Target: Pyridoxamine 5'-phosphate oxidase family protein, from Actinophytocola sp. Sequence: MIATRVTELGKRECWALLENSEIGRLSYTESAMPVVRAVPFEVDGSGIVVALRASTVRAGAFGRPTIVAFEAGEWARGRYRGWSVRLVGRALAVPDHRPARTSWTDGEPSLYVRVSADVLAGERVGPANDAHPLPRPRGG
Binder: a nanobody, which is the first working design, with both chains numbered sequentially: EVKLVESGGGLVQPGGSLRLSCAASGSKKKFLIMGWYRQTPGKQRDLVADIGLLGDTDYGDSVKGRFTISRDNTKNTVYLQMNSLKPEDTAVYYCYGRGSGGVEYWGQGTQVTVSS

Backbone model:
Amino acid sequence: MIATRVTELGKRECWALLENSEIGRLSYTESAMPVVRAVPFEVDGSGIVVALRASTVRAGAFGRPTIVAFEAGEWARGRYRGWSVRLVGRALAVPDHRPARTSWTDGEPSLYVRVSADVLAGERVGPANDAHPLPRPRGG
Amino acid sequence: EVKLVESGGGLVQPGGSLRLSCAASGSKKKFLIMGWYRQTPGKQRDLVADIGLLGDTDYGDSVKGRFTISRDNTKNTVYLQMNSLKPEDTAVYYCYGRGSGGVEYWGQGTQVTVSS
């Protein structure tokens, strides 16, 4: 069993990971219930833009700023290596805004939602160094 | 279309050095992991080294201290500096890339032969 280490990411590292990812998960409240949806996204300025399927959200959804959470992450099985970047911010629907390639590929209408990065945090997981992670039960 | 193209393989004497390069084309995003695996006939591919987008590295036990992996994110290119080469390093070396969503890409391979 390989020992693992969790390392906090800095803001630059979080943005680098987000800029090179395409799918995340948006968490929000709908009718007093938590909802989590997989969404395509893209970094846009100091925040992100996600694409929700218009058919899966209520009319007028995100018409006013709404606090949401977002996470993107990956886990490389076999080497216990992964990362997770989370942000919390205010979500607001925007006009059809496709600065690059953020959309559902099946041609269905999208509701584009901009999310500010009011809180941004991240971590990575990888194999621990063999330089005696504490505690060490052997002499040394 | 995403392609990984290796270069730098060849024949070298024991104790010599080689530098492998692998350039990725056809993708606007950087690979989250790039690296090298090697394979001898009849065996599975073994990790030689890999490097994450943020510069974190992992090495196979048999190459630690002799090989150094690096990447240039602006060129979407990964390099493997192989020093103090031994005959047991003889193998086909495959470039490896892992992109968003866990999609894995492999190069065609380049032969490295360490022999006098």
Every shift in binding described here was computed, as were the structures; none of it was measured.

### Candidate 1: p.Leu53Ala

The mutation p.Leu53Ala, in CDR2 of the binder, is predicted to be very harmful, so the working design stays unchanged. Leu53 rests against Leu17 and Asn20 of the target, giving the loop a greasy foothold on a helix. With alanine there, the model doesn't settle on a reliable placement, so there are no new contacts to compare. The likely reason is size: alanine is still nonpolar, but it is too small to cover the same surface.

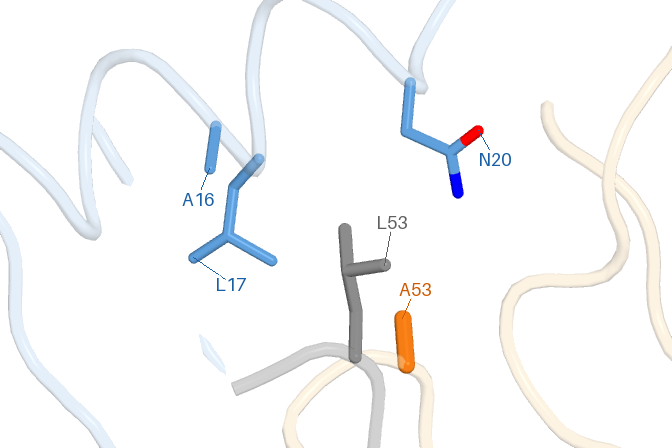
Close-up of p.Leu53Ala, with the old side chain in gray, the new one in orange and target residues Ala16, Leu17 and Asn20 in blue. Here and below, any dashes link polar atoms that lie close in one sampled model; the discussion ignores those that don't recur across predictions.

### Candidate 2: p.Lys30Gly

Here p.Lys30Gly changes CDR1, and the calculation strongly disfavors it. The working design keeps its lysine. Lys30 uses its backbone to hydrogen-bond with the target's Asn20. Glycine also has a backbone, so the bond isn't ruled out in principle, but the model finds no dependable placement for this version. One plausible reason is that glycine makes the loop more flexible, so it is held less well in a binding shape.

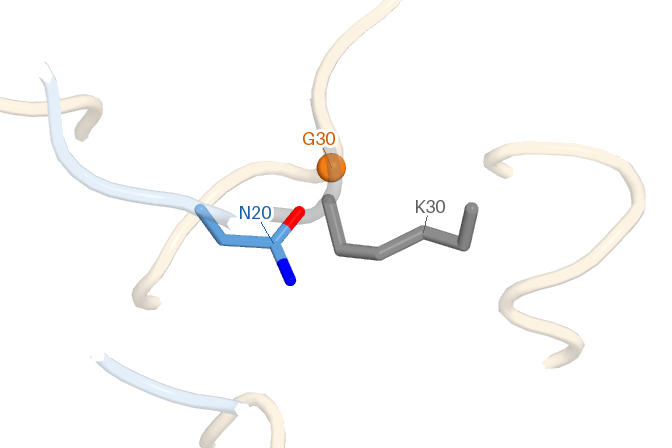
Close-up of p.Lys30Gly, with the target's Asn20.

### Candidate 3: p.Gly52Thr

With p.Gly52Thr in CDR2, predicted binding is weaker, and the mutation is not carried forward. Position 52 itself says little: both glycine and threonine only brush the target's Arg81. The differences are in the neighbors. Binder Ile33 now leans on Ala76, and Leu54 swaps its contact with Glu13 for one with Arg124. Meanwhile, binder Asp56 loses its salt bridge with Arg81. That lost charge pairing probably outweighs the new contacts.

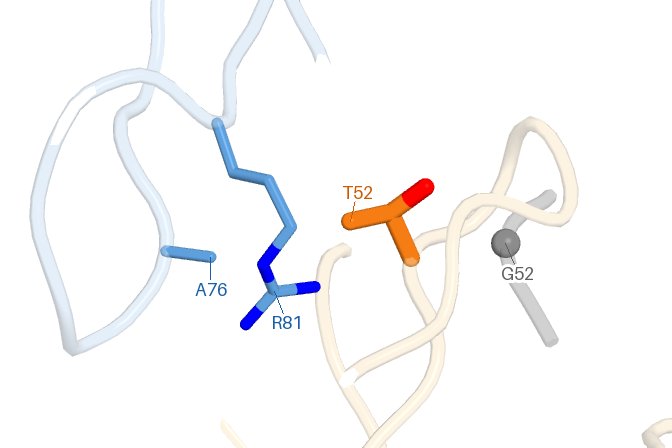
Close-up of p.Gly52Thr, with target residues Ala76 and Arg81.

### Candidate 4: p.Leu32Asn

The single mutation p.Leu32Asn, in CDR1, is predicted to weaken binding severely, and the working design stands. Leu32 nestles against Asn20, Glu74 and Trp83 of the target. Asparagine is not much different in size, but the model can't place the variant reliably, so its contacts can't be read. Polarity is the likely problem: an amide is a poor substitute for a greasy side chain beside a tryptophan.

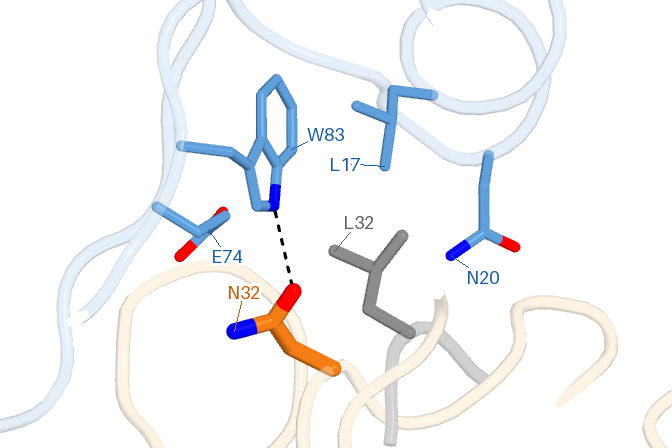
Close-up of p.Leu32Asn, with target residues Leu17, Asn20, Glu74 and Trp83.

### Candidate 5: p.Gly102Tyr

This one places a large side chain in CDR3 through p.Gly102Tyr. It is predicted to bind better and becomes the new working design. Gly102 has only a marginal contact with the target's Glu74. Tyr102 lies against both Glu74 and Trp75, and its side chain hydrogen-bonds to the backbone of Trp75. Elsewhere, binder Asp58 ends up near Asp130, an unhelpful pairing of like charges. The gain probably comes from tyrosine offering both an aromatic surface and a polar group where glycine has no side chain at all.

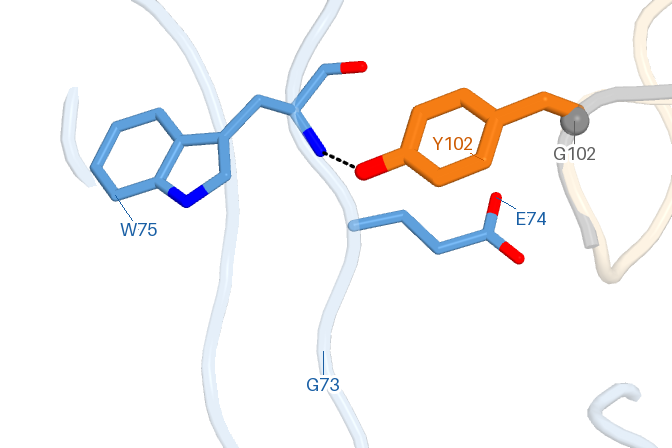
Close-up of p.Gly102Tyr, with target residues Gly73, Glu74 and Trp75.

### Candidate 6: p.Ile33Trp with p.Gly99Tyr

Two mutations arrive together, p.Ile33Trp in CDR1 and p.Gly99Tyr in CDR3, and the calculation favors the pair. Both are carried forward. Ile33 makes only slight contact with Ala76 and Arg81, whereas Trp33 spreads over Trp75, Ala76, Arg81, Gly82 and Trp83. Position 99 hardly changes, with glycine and tyrosine alike just grazing Glu74.

Around them, binder Tyr37 and Tyr96 now lie against Arg77, and Asp58 forms a salt bridge with Arg81. On the other side of the ledger, Lys29 loses its hydrogen bond to the backbone of Glu19, and Arg98 loses its salt bridge with Glu74. The broad aromatic surface of Trp33 is the likelier source of the predicted gain, but the two mutations were not separated, so neither can be given the credit.

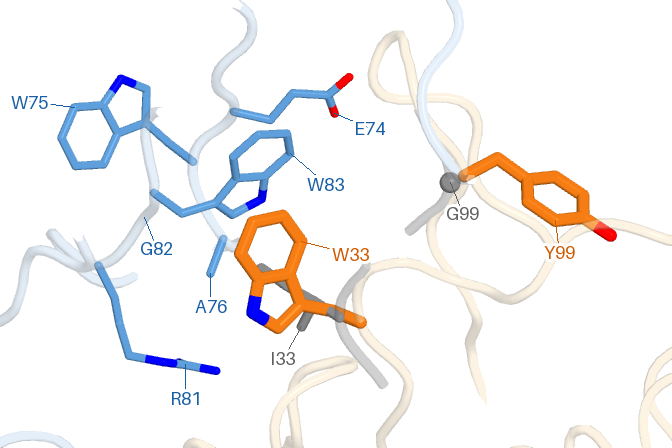
Close-up of p.Ile33Trp and p.Gly99Tyr, with target residues Glu74, Trp75, Ala76, Arg81, Gly82 and Trp83.

### Candidate 7: p.Lys30Leu

Back at position 30 in CDR1, p.Lys30Leu is predicted to be harmless, neither better nor worse to any meaningful degree. The working design therefore keeps Lys30. The lysine's backbone hydrogen-bonds to Asn20, and its side chain rests on the same residue. Leucine gives up the side-chain contact but keeps the backbone bond. Binder Lys29 also moves close to the target's Arg101, where like charges should repel mildly. The retained backbone bond may be why so little changes, suggesting that the lysine's charge isn't essential here.

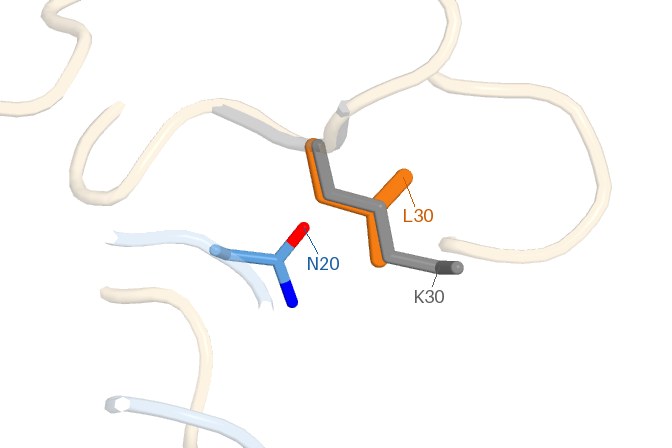
Close-up of p.Lys30Leu, with the target's Asn20.

### Candidate 8: p.Phe31Pro

Next door in CDR1, p.Phe31Pro is predicted to strengthen binding, and it joins the working design. Neither the phenylalanine nor the proline has a steady contact with the target. The one recorded gain is at binder Lys29, whose side chain again hydrogen-bonds to the backbone of Glu19. That alone doesn't fully explain the result. Proline is rigid, so it may help hold the loop in a suitable shape, but this is a guess.

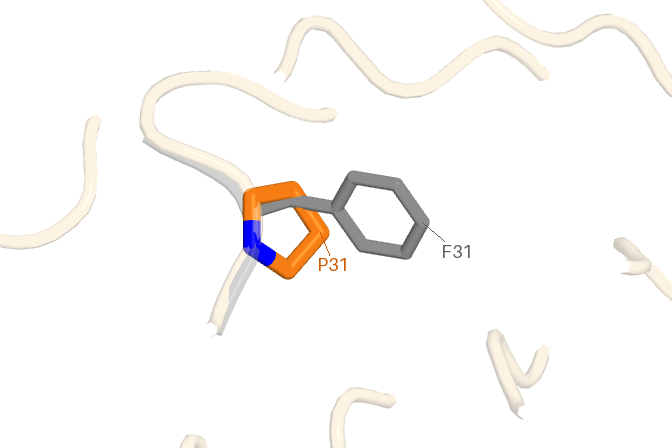
Close-up of p.Phe31Pro, where no target residue is close enough to be drawn.

### Candidate 9: p.Trp33Tyr with p.Tyr102Leu

This candidate changes two aromatic positions at once, p.Trp33Tyr in CDR1 and p.Tyr102Leu in CDR3. Predicted binding is weaker, and neither mutation is kept. Trp33 covers Glu74, Trp75, Ala76, Gly82 and Trp83, while Tyr33 reaches only Ala76, Arg81 and Trp83. Tyr102 leans on Glu74 and Trp75 and hydrogen-bonds to the backbone of Trp75; Leu102 merely skims those two residues.

There is some compensation, since the backbone of binder Asp56 bonds to Arg81 and Arg98 touches Ala76. However, Leu32 loses Glu74 and Arg98 loses Arg77. Less aromatic surface overall is a reasonable explanation, though the pair doesn't show which mutation costs more.

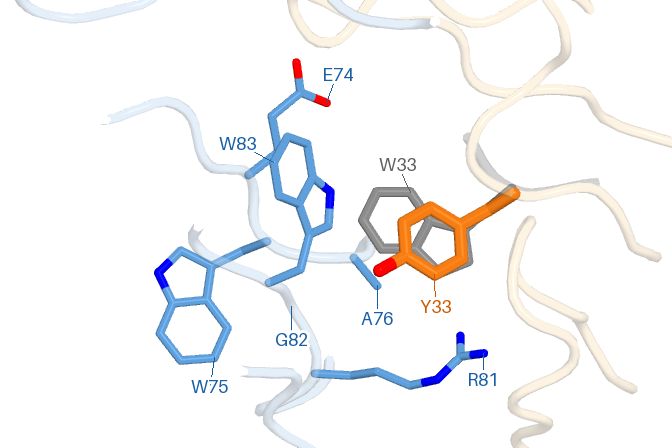
Close-up of p.Trp33Tyr, with target residues Glu74, Trp75, Ala76, Arg81, Gly82 and Trp83.

### Candidate 10: p.Asp58Arg with p.Ser100Tyr

The pair p.Asp58Arg, in CDR2, and p.Ser100Tyr, in CDR3, is predicted to bind worse, so the working design remains as it was. Asp58 forms salt bridges with Arg79 and Arg81, despite sitting near Asp130. Arg58 instead finds itself beside Arg136, another positive charge.

Ser100 touches Ser21 and Glu22 and hydrogen-bonds to Glu74 and to the backbone of Glu22. Tyr100 touches Ser21, Glu22 and Glu74 and bonds to the backbone of Ile23. The whole binder also shifts: Trp33 picks up His132 and Leu134, while Leu32 loses Asn20, Glu74 and Trp83. Reversing the charge at position 58 is a likely contributor, but the share due to Tyr100 can't be isolated.

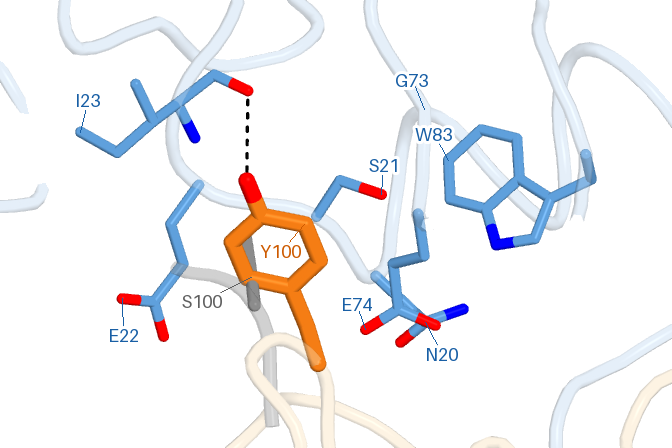
Close-up of p.Ser100Tyr, with target residues Asn20, Ser21, Glu22, Ile23, Gly73, Glu74 and Trp83.

### Candidate 11: p.Asp50Leu with p.Leu53Tyr

Both mutations here, p.Asp50Leu and p.Leu53Tyr, fall in CDR2. Together they are predicted to be very harmful and are dropped. Asp50 makes a salt bridge with the target's Arg81, and Leu53 sits against Leu17 and Asn20. The model gives no trustworthy placement for the double mutant. Leucine can't pair with arginine's charge, which probably accounts for part of the loss; how much Tyr53 adds is unknown.

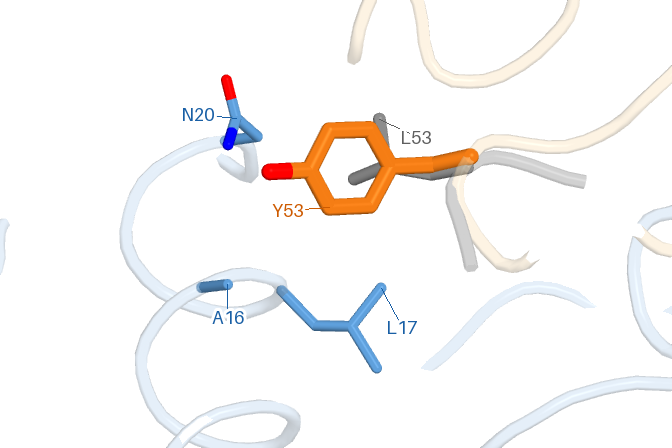
Close-up of p.Leu53Tyr, with target residues Ala16, Leu17 and Asn20.

### Candidate 12: p.Asp50Tyr

On its own, p.Asp50Tyr in CDR2 is strongly disfavored by the calculation, and the aspartate stays in the working design. The salt bridge between Asp50 and Arg81 disappears, and Tyr50 finds no steady partner on the target. The damage extends to neighboring residues: Trp33 loses Trp75 and Gly82, and Tyr37 loses Arg77. A bulky, uncharged ring seems a poor replacement for a compact negative charge facing an arginine.

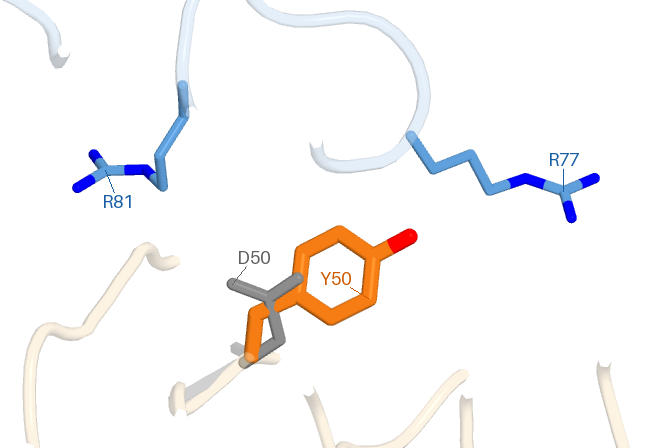
Close-up of p.Asp50Tyr, with target residues Arg77 and Arg81.

### Candidate 13: p.Asp50Ser with p.Gly101Ala

In this candidate p.Asp50Ser, in CDR2, is combined with p.Gly101Ala, in CDR3, and predicted binding is far weaker. Neither goes forward. Asp50 contributes its salt bridge to Arg81, while the backbone of Gly101 hydrogen-bonds to Glu74. No reliable placement emerges for the pair, so the fate of those contacts is unclear. Serine is polar but uncharged, so losing the pairing with arginine is a likely factor. The effect of Ala101 remains unresolved.

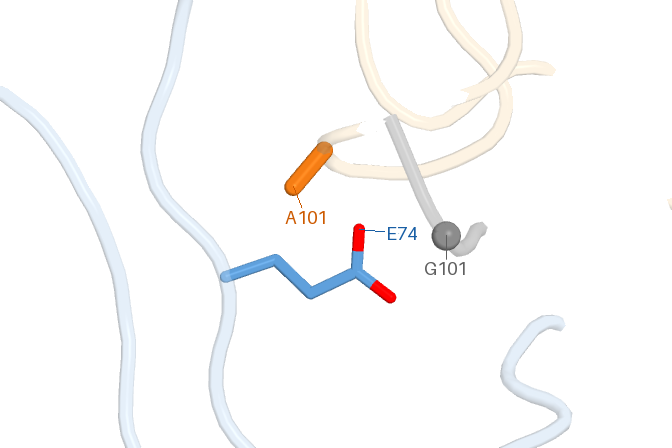
Close-up of p.Gly101Ala, with the variant laid onto the earlier design's pose and the target's Glu74 shown.

### Candidate 14: p.Leu54Phe

A larger side chain in CDR2, p.Leu54Phe, is predicted to weaken binding, and Leu54 is retained. Leu54 rests on Glu13 and Leu17, and Phe54 touches both plus Ala16. The local gain comes with losses nearby: binder Leu53 no longer meets Asn20, and the backbone of Tyr59 loses its hydrogen bond to Arg79. Arg98 does move out of its uncomfortable proximity to Arg77. Phenylalanine's extra bulk may disturb the neighbors more than its added contact repays.

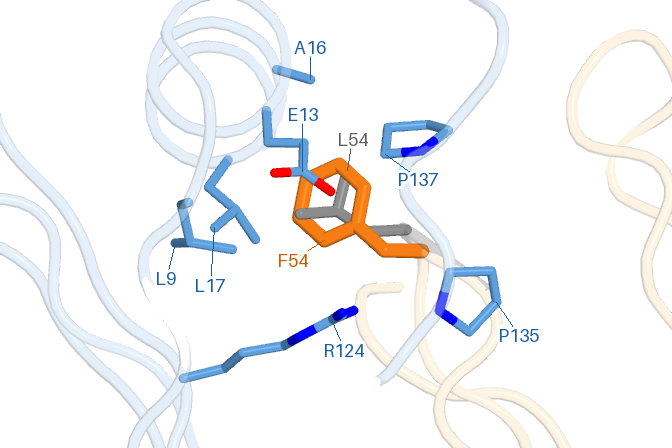
Close-up of p.Leu54Phe, with target residues Leu9, Glu13, Ala16, Leu17, Arg124, Pro135 and Pro137.

### Candidate 15: p.Asp50Asn

The mildest swap at this CDR2 position, p.Asp50Asn, is still predicted to be harmful, and the working design keeps Asp50. Asparagine is close to aspartate in size but carries no charge. The salt bridge with Arg81 is gone, and Asn50 has no steady contact of its own. The binder also shifts: Leu53 gains Ala16 and Arg98 pairs with Glu74, but Leu32 loses Asn20, Glu74 and Trp83. The missing negative charge is the simplest explanation.

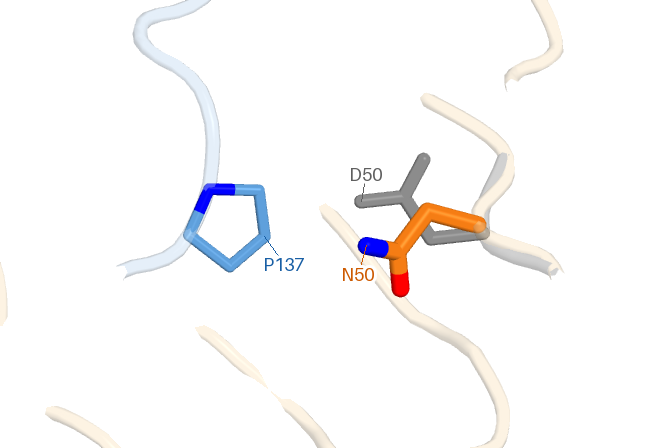
Close-up of p.Asp50Asn, with the old binder laid onto the new pose and the target's Pro137 shown.

### The final design

The best design overall is the one from candidate 8, carrying p.Gly102Tyr, p.Ile33Trp, p.Gly99Tyr and p.Phe31Pro. It is predicted to bind far better than the starting nanobody.

Final binder: EVKLVESGGGLVQPGGSLRLSCAASGSKKKPLWMGWYRQTPGKQRDLVADIGLLGDTDYGDSVKGRFTISRDNTKNTVYLQMNSLKPEDTAVYYCYGRYSGYVEYWGQGTQVTVSS

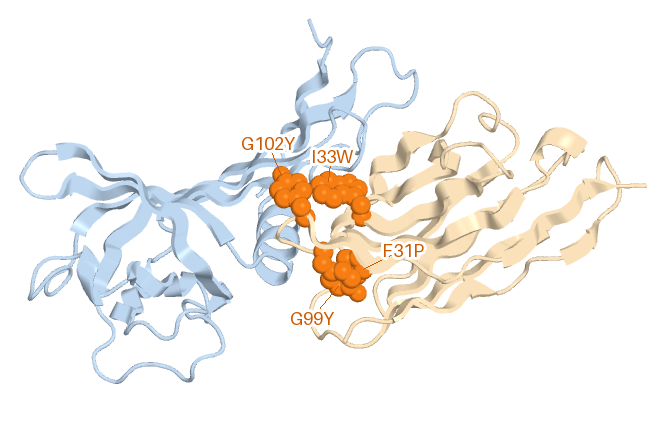
The whole final complex, with the target in pale blue, the binder in pale orange and the side chains that differ from the start shown as orange spheres.

### What this target wants from a binder

The predictions favor a greasy foothold, an aromatic patch and well-placed negative charge. Leucines at 32 and 53 supply the foothold around Asn20, Leu17 and Trp83; avoid Asn32 and Ala53. Leu54 fits better than the bulkier phenylalanine.

For the aromatic patch, Tyr102 is the clearest gain, reaching Glu74 and Trp75. Trp33 looks valuable across Trp75 to Trp83, but it was only ever changed alongside another position, as was Tyr99, whose contribution is unclear.

Keep aspartate at 50, facing Arg81. Neither asparagine nor tyrosine replaces it, and the leucine and serine pairs agree. Asp56 and Asp58 also engage the target's arginines, though Asp58 was tested only in a pair and Asp56 not at all.

In the loops, position 30 tolerates lysine or leucine but not glycine, position 31 favors proline over phenylalanine, and Gly52 is better left alone. Gly101 and Ser100 make useful-looking contacts, but their own importance remains open.